# Designing a minibinder against a CdiI immunity protein

The target is a CdiI immunity protein domain-containing protein from Gammaproteobacteria, possibly just one domain of it. Its site combines a largely helical surface with a short strand and adjoining loops.

Target sequence: MTFKPYHYDHVNDLLRYYASSMARPDIIAILDNGISSERDAQVFCEFIPLLLDQRLVDEESGNDVPVENGSATIADLHHEAGSFVCDAGFEPVWDAMLSKL

The starting minibinder has 93 residues and meets the site with a strand, loops and two helices.

Starting sequence: PRRFRFEFPFDEDDDDDDEAYLEFRYEFLKRVFERLIRAIRIYRRLLRRFEDGDASEEEVRRALREVRRLFREFLYIFKRFYREVFRRARAAQ

This is the structural model for those sequences.
């Protein structure tokens, strides 16, 4: 199952952009083909926390995205990533990631 | 359509970014909490419908799973926020 863009088109675009920028074709393949193994789930779950510290820039203006809008975008991205993993049947892998600190 | 991209991660050593970073993390936490509250309301409504015979056990189970996932997410984001507040307080010594 592919990552569903219906909820947030910008979330899918951002996740693909970030994966591409970090030379992560494995993440791109997971987004395209869905999570089909525990290894895929682990790889994807390890990638997502890297996004939580990123600063967002509005491509049209070149300015930093206002904190309220940027935080909303990242919160949506994090939630949708969790749904993607859990709907694929790998909720324990997602839960294990959430338990790390 | 909205187009955002990742640039310039928050700098751990930049004191001028501390306020913006904490504000970002607080707003993030608040959004996650709001989603959790909404999911709890949905679950409670479905549980009542189930008791009245108007919803399936599977619908209730799915709603409860969503509440549990969002609660774990909330705790995770809260712990990350608290960790950063504590780290900054120690660095200010």
């Amino acid at each position: 199952m592919t990552f569903k863009p219906y909820h947030y088109d910008h979330v899918n675009d951002l996740l693909r952009y970030y994966a591409s920028s970090m030379a992560r074709p494995d993440i791109i393949a997971i987004l395209d083909n869905g999570i089909s193994s525990e290894r895929d789930a682990q790889v994807f779950c390890e990638f997502i926390p890297l996004l939580l510290d990123q600063r967002l820039v509005d491509e049209e203006s070149g300015n930093d995205v206002p904190v309220e809008n940027g935080s909303a975008t990242i919160a949506d991205l994090h939630h949708e990533a969790g749904s993607f993993v859990c709907d694929a049947g790998f909720e324990p892998v997602w839960d294990a990631m959430l338990s790390k600190l | 359509p909205r187009r955002f991209r990742f640039e310039f991660p928050f700098d751990e050593d930049d004191d001028d970014d501390d306020e913006a970073y904490l504000e970002f993390r607080y707003e993030f936490l608040k959004r996650v909490f709001e989603r959790l509250i909404r999911a709890i309301r949905i679950y409670r409504r479905l549980l009542r419908r189930f008791e009245d015979g108007d919803a399936s056990e599977e619908e209730v189970r799915r709603a409860l799973r969503e509440v549990r996932r969002l609660f774990r997410e909330f705790l995770y984001i809260f712990k990350r926020f608290y960790r950063e507040v504590f780290r900054r307080a120690r660095a200010a010594q």

All structures and outcomes here are computer predictions, untested by experiment. Mutations are always in the binder, and each variant is made from, and compared with, the best design so far.

## Phe10→Asp/Glu73→Lys

What happens when a loop aromatic turns acidic and a second-helix charge is reversed?

Result: The variant ranks far worse and cannot be placed reliably on the target. Phe10 had rested against target Gln54 and Arg55, while Glu73 hydrogen-bonded to target His78. Aspartate lacks the ring's broad surface and lysine cannot accept that bond, so either could be responsible.

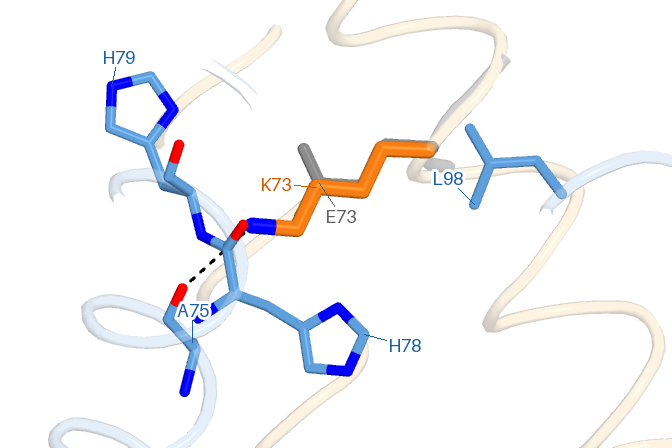
Glu73→Lys near target His78 and His79, with the old side chain gray, the new one orange and target residues blue. The close-ups each come from a single predicted structure, whose polar contacts are dashed; the text follows the consensus of the predictions, so the two can differ.

## Glu27→Asp/Tyr76→Phe

How do two conservative helix mutations fare?

Result: Computed binding goes down, and the pose becomes uncertain. Glu27 only grazed target Val67 and Ser71, whereas Tyr76 lay against target His78, Met97 and Leu98. The missing hydroxyl may matter, but so may the shorter acid.

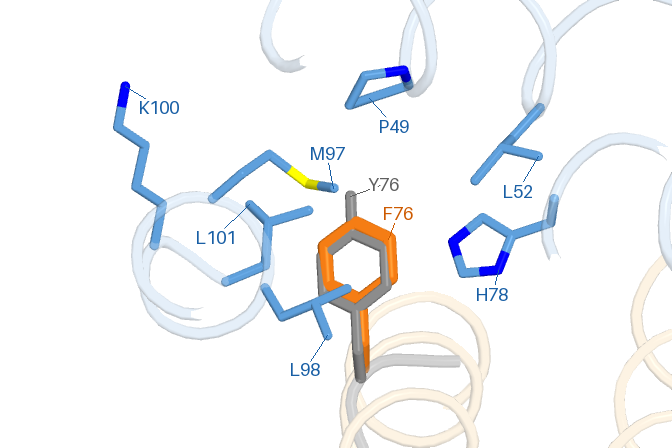
Tyr76→Phe among target His78, Met97 and Leu98.

## Glu27→Phe/Arg80→His

What follows from putting a ring on each helix?

Result: This variant ranks far better and becomes the best design so far. Phe27 packs against target Glu68, plausibly covering its aliphatic portion and removing an acid from an acidic neighborhood. His80 keeps arginine's contacts with target Leu52 and Leu101 but gives up the salt bridge to target Asp53. Binder Arg31 also gains a bridge to target Asp76.

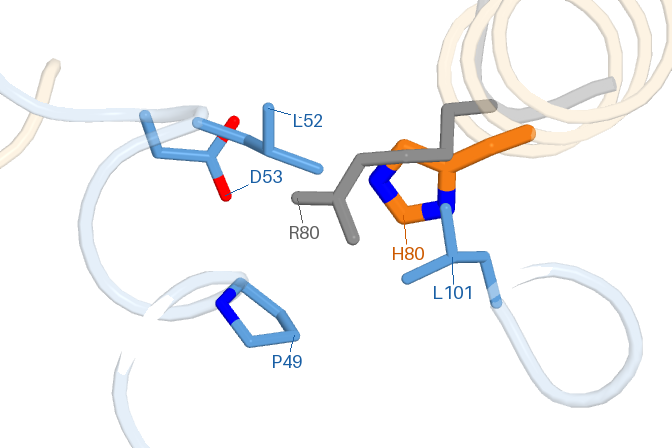
Arg80→His beside target Leu52, Asp53 and Leu101.

## Arg31→Gln/Arg72→Leu

What if each helix loses a positive charge?

Result: Computed binding falls sharply, with no dependable pose. Arg31 had paired with target Asp76, and Arg72 with target Glu91 and Asp95. Neutral replacements cannot form those salt bridges, a likely cost on this acidic surface.

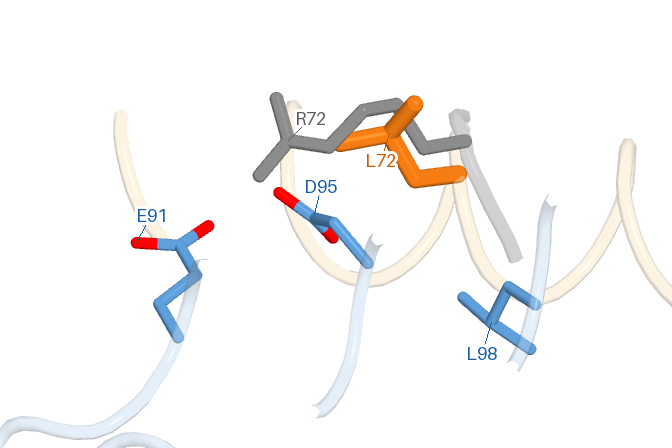
Arg72→Leu near target Glu91 and Asp95, with the variant laid onto the earlier pose.

## Glu7→Arg/His80→Arg

How does arginine do in the loop after the strand and back at position 80?

Result: The ranking is essentially unchanged, and neither mutation is kept. Arg7 retains the backbone bond to target Arg55 and bridges to target Asp64, but sits near Arg55's like charge. Arg80 regains target Asp53, while binder Asp17 loses its bridge to target Arg55. Gains and losses may cancel. The tie also hints that Phe27 drove the earlier improvement.

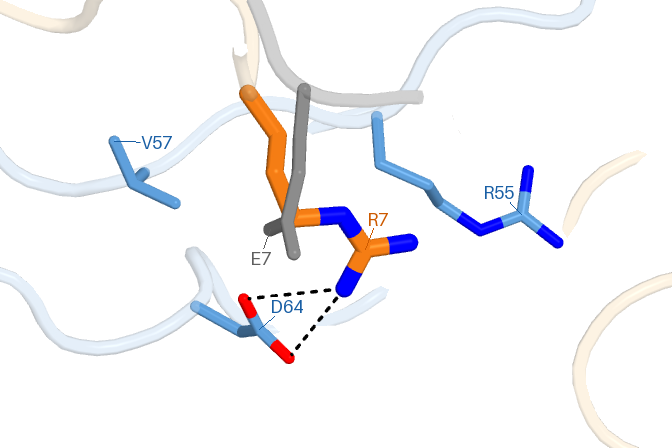
Glu7→Arg beside target Arg55, Val57 and Asp64.

## Arg35→Ser/Leu70→Asn

What is the effect of a small polar residue on each helix?

Result: The design ranks far worse. Arg35 had bridged to target Asp76 and leaned on target His79; serine only brushes target Tyr8 and His79. Position 70 hardly reaches His79 either way. Reduced cover over that histidine, or poorer packing within the binder, could explain the drop.

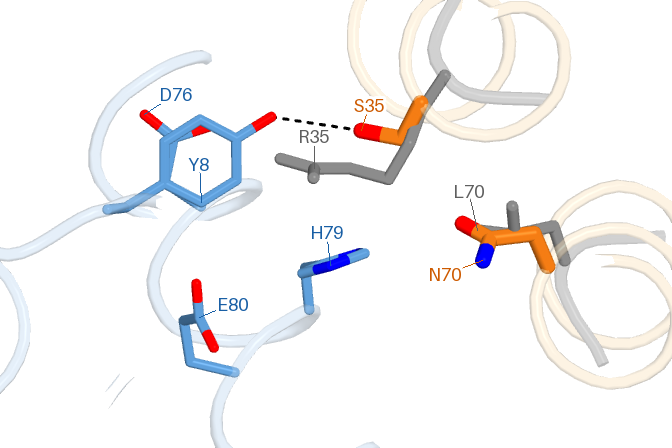
Arg35→Ser/Leu70→Asn near target Tyr8, Asp76 and His79.

## Arg3→His/Glu73→Ser

What about shortening charged residues near the N-terminus and on the second helix?

Result: Down goes computed binding. His3 preserves the backbone bond to target Glu59 but loses the salt bridge to target Asp13. Ser73 gives up the hydrogen bond and packing with target His78, probably because it is too short. Either loss could contribute.

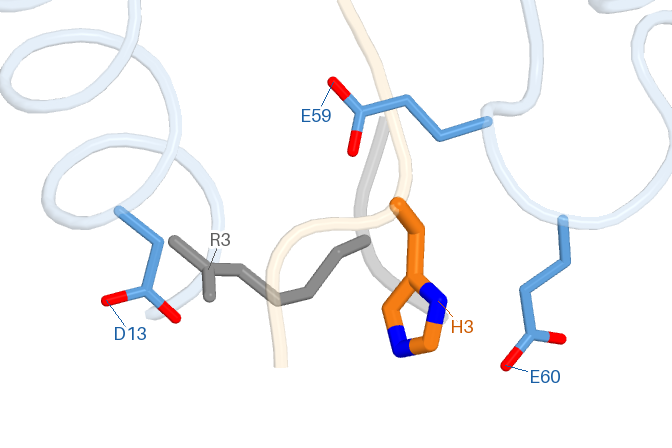
Arg3→His near target Asp13 and Glu59.

## Arg5→Asp/Arg72→Trp

How does the binder respond to an acid in its strand and a large aromatic on its second helix?

Result: It ranks far worse, and its position on the target is unresolved. Arg5 had lain against target Tyr17 and Glu59, where aspartate could be repelled. Tryptophan, like leucine before it, cannot replace Arg72's bridges to target Glu91 and Asp95.

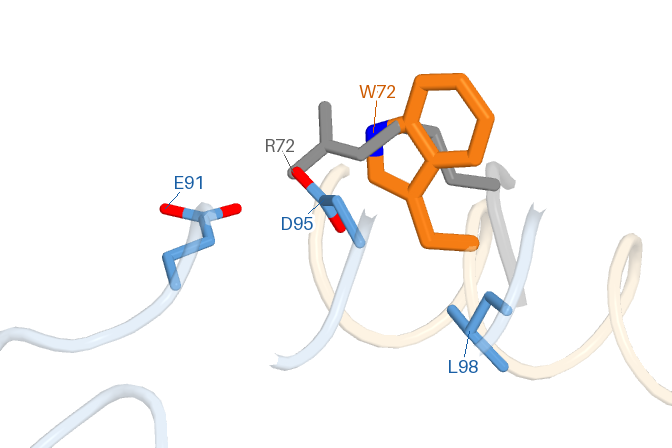
Arg72→Trp near target Glu91 and Asp95, with the variant laid onto the earlier pose.

## Arg5→Lys/Arg31→Met

What happens when strand and first-helix arginines become other long residues?

Result: Computed binding drops steeply, and no trustworthy pose emerges. Lysine keeps the charge near target Glu59 but lacks arginine's flat guanidinium group. Methionine could cover target Ala72 and Ala75 but cannot bridge to target Asp76. Their separate effects are unknown.

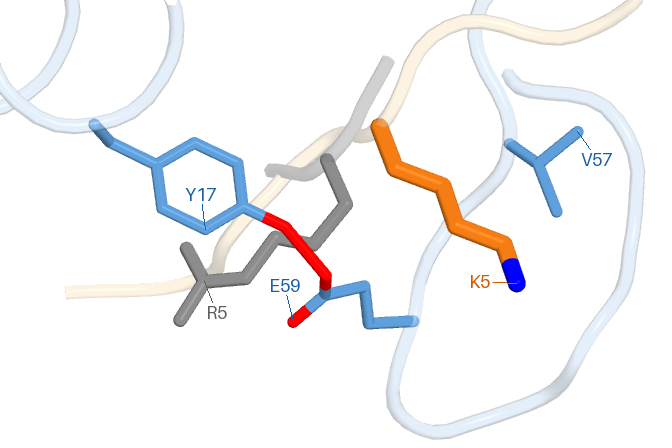
Arg5→Lys beside target Tyr17, Val57 and Glu59.

## Phe4→Pro/Phe28→Tyr

How does a strand proline fare alongside an added hydroxyl on the first helix?

Result: The pair ranks worse. Phe4 had covered target Leu56, Asp58 and Val65; proline touches target Leu14 and Leu56. Binder Glu7 loses its backbone bond to target Arg55, suggesting that proline disturbs the strand pairing. Tyr28 keeps target Leu52, Ile74 and Ala75 but loses Ser71.

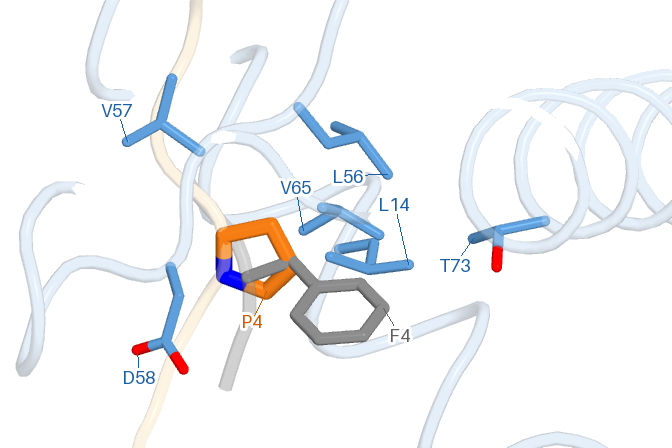
Phe4→Pro among target Leu14, Leu56, Asp58 and Val65.

## Phe4→Pro/Phe27→Glu

What if the same proline accompanies the original glutamate at position 27?

Result: Computed binding goes far down. Pro4 makes no lasting target contact, and binder Arg3 loses its backbone bond to target Glu59. Glu27 gives up the packing on target Glu68. This fall exceeds the previous one, consistent with a useful role for Phe27, although position 28 also differs.

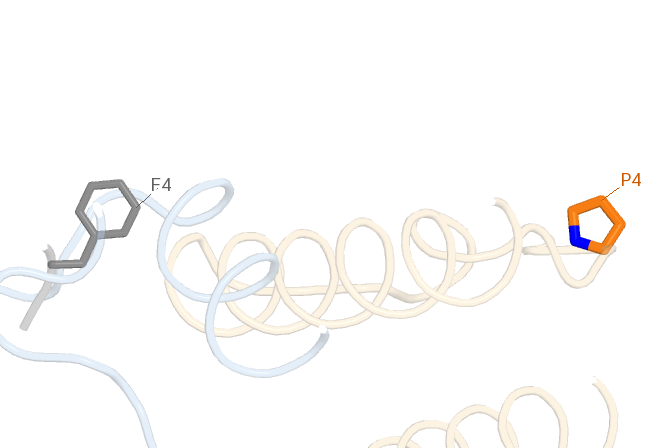
Phe4→Pro with the old binder laid onto the new pose and no target residue close enough to draw.

## Phe27→Lys/Arg69→Pro

What comes of lysine on the first helix and proline on the second?

Result: The variant ranks far worse and has no convincing pose. Lysine might complement target Glu68, but it removes the ring that packed there. Proline cannot reproduce Arg69's hydrogen bond to target Ser83, may miss target Cys86, and could kink the helix.

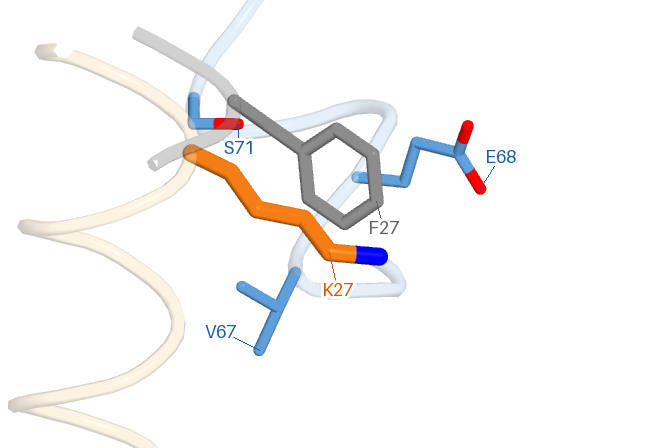
Phe27→Lys near target Val67, Glu68 and Ser71.

## Glu7→Ser/Glu59→Asp

What does shortening a loop glutamate and a second-helix glutamate do?

Result: Computed binding goes up, and both mutations are carried forward. Ser7 keeps the backbone bond to target Arg55 while shedding side-chain packing on target Arg55 and Val57. Binder Pro9 now meets target Asp53, and binder Phe24 meets target Leu52, so the loop may settle more closely. Binder position 59 stays clear of the target, and contacts do not reveal its contribution.

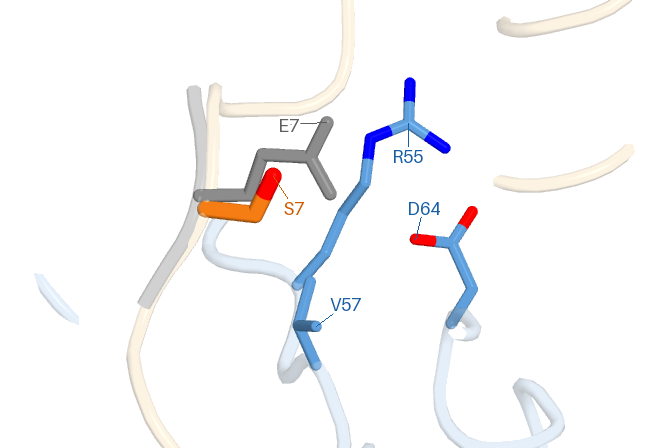
Glu7→Ser beside target Arg55 and Val57.

## Ser7→Leu/Pro9→Asn

How do a larger hydrophobe and a more flexible residue behave in this loop?

Result: Together they rank far worse. Leu7 adds packing on target Arg55 and Val57, but Asn9 loses proline's contact with target Asp53. Binder Phe8 also loses its backbone bond to target Arg55. Loop shape may matter more than added packing.

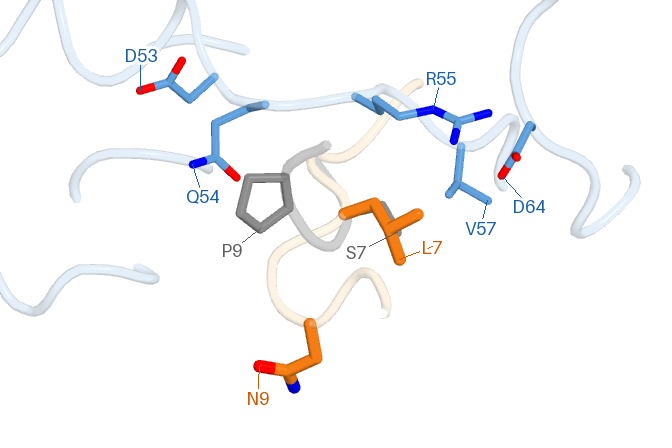
Ser7→Leu/Pro9→Asn along target Asp53, Arg55 and Val57.

## Phe27→Leu/Arg31→Gln

What happens with smaller residues one turn apart on the first helix?

Result: Computed binding declines greatly. Leu27 still touches target Glu68 and adds Val67, while Gln31 trades the salt bridge with target Asp76 for a hydrogen bond. Farther away, binder Phe8 and Phe10 lose backbone bonds to target Arg55 and Asp53, respectively. The ring, the charge or both may help seat the binder.

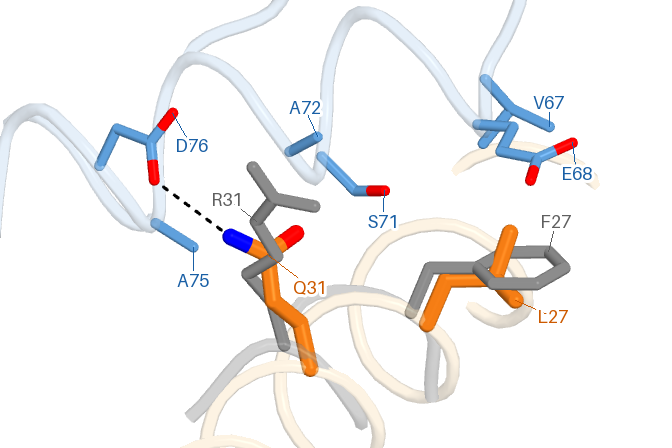
Phe27→Leu/Arg31→Gln facing target Val67, Glu68 and Asp76.

## Arg5→Tyr/Ser7→Asp

How does a strand aromatic combine with a loop acid?

Result: This combination ranks far worse, leaving the pose in doubt. Tyrosine cannot make Arg5's salt bridge to target Glu59. Aspartate might also disturb the backbone bond from position 7 to target Arg55, though that is speculative.

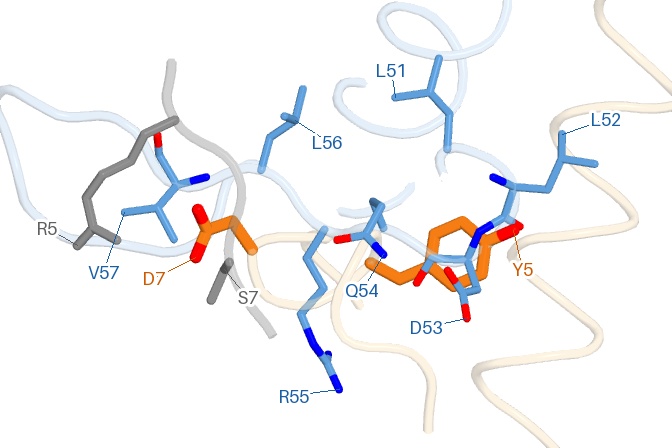
Arg5→Tyr/Ser7→Asp near target Arg55 and Val57, with the variant laid onto the earlier pose.

## Ala20→Glu/Arg69→Tyr

What is the effect of an acid on the first helix and an aromatic on the second?

Result: Computed binding goes down markedly. Glu20 bridges to target Arg55 and packs on target Val67. Tyr69 keeps target Cys86 and adds Gly82 and Trp94, but loses the hydrogen bond to Ser83. Binder Pro9 and Phe24 lose their recently gained contacts, so the bulkier residues may shift the fit.

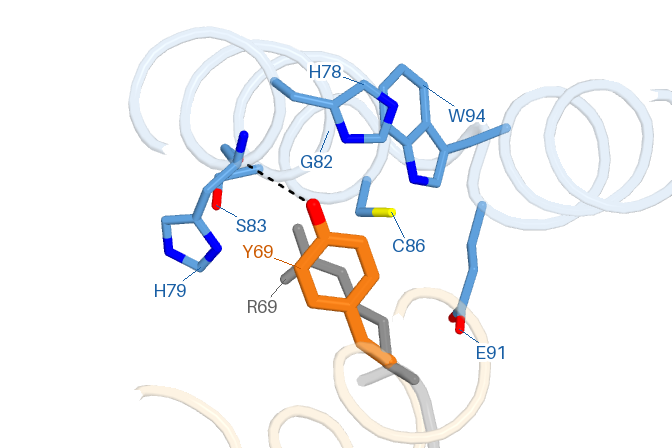
Arg69→Tyr among target Gly82, Ser83, Cys86 and Trp94.

## Arg35→Leu/Glu66→Arg

What if the first helix trades a charge for a hydrophobe while a second-helix charge flips?

Result: The variant ranks better, and both mutations stay. Leu35 gives up the bridge to target Asp76 but, unlike serine, still packs on target His79, suggesting that coverage matters more than charge here. Arg66, like the glutamate, only skims His79, though its charge may suit the acidic target. Binder Phe6 gains contact with target Ile74. Neither mutation can take sole credit.

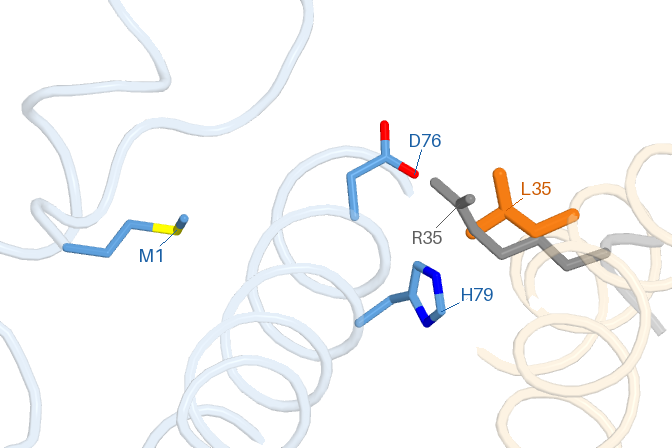
Arg35→Leu near target Asp76 and His79.

## The final design

The best design overall carries Glu7→Ser/Glu27→Phe/Arg35→Leu/Glu59→Asp/Glu66→Arg/Arg80→His. It ranks far better than the start, with a confidently predicted interface.

Final sequence: PRRFRFSFPFDEDDDDDDEAYLEFRYFFLKRVFELLIRAIRIYRRLLRRFEDGDASEEDVRRALRRVRRLFREFLYIFKHFYREVFRRARAAQ

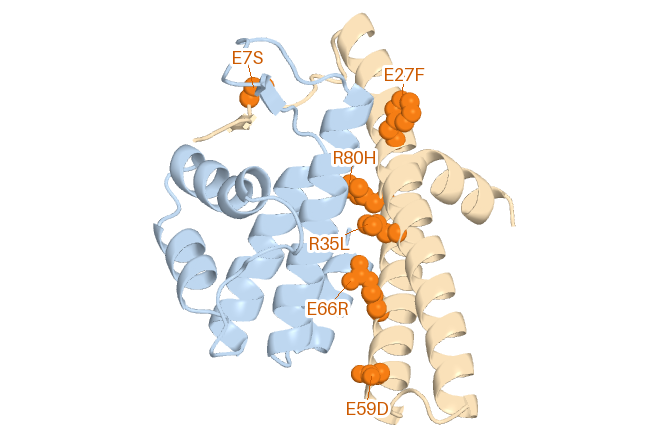
The final complex, with the target pale blue, the binder pale orange and side chains that differ from the start as orange spheres.

## What this target wants from a binder

The predictions favor a binder strand and loop that pair, backbone to backbone, with target Asp53, Arg55, Val57 and Glu59. Binder Phe4, Arg5, Ser7, Pro9 and Phe10 suit this stretch. Aromatic binder residues at 6, 24 and 28 cover the hydrophobic patch around target Leu52 and Ile74, while Phe27 meets target Glu68 and Tyr76 meets target Leu98.

Arginine is favored at binder positions 5, 31 and 72, facing target Glu59, Asp76 and Asp95, and at 69 beside target Cys86. Binder Glu73 supplies hydrogen bonds to target His78 and His79, and leucine at 35 can cover His79.

The predictions discourage replacing those arginines or Glu73, putting proline at binder position 4 or 69, and returning an acid to 27. Extra contacts alone do not ensure better computed binding. Because mutations came in pairs, each single-position preference remains an inference.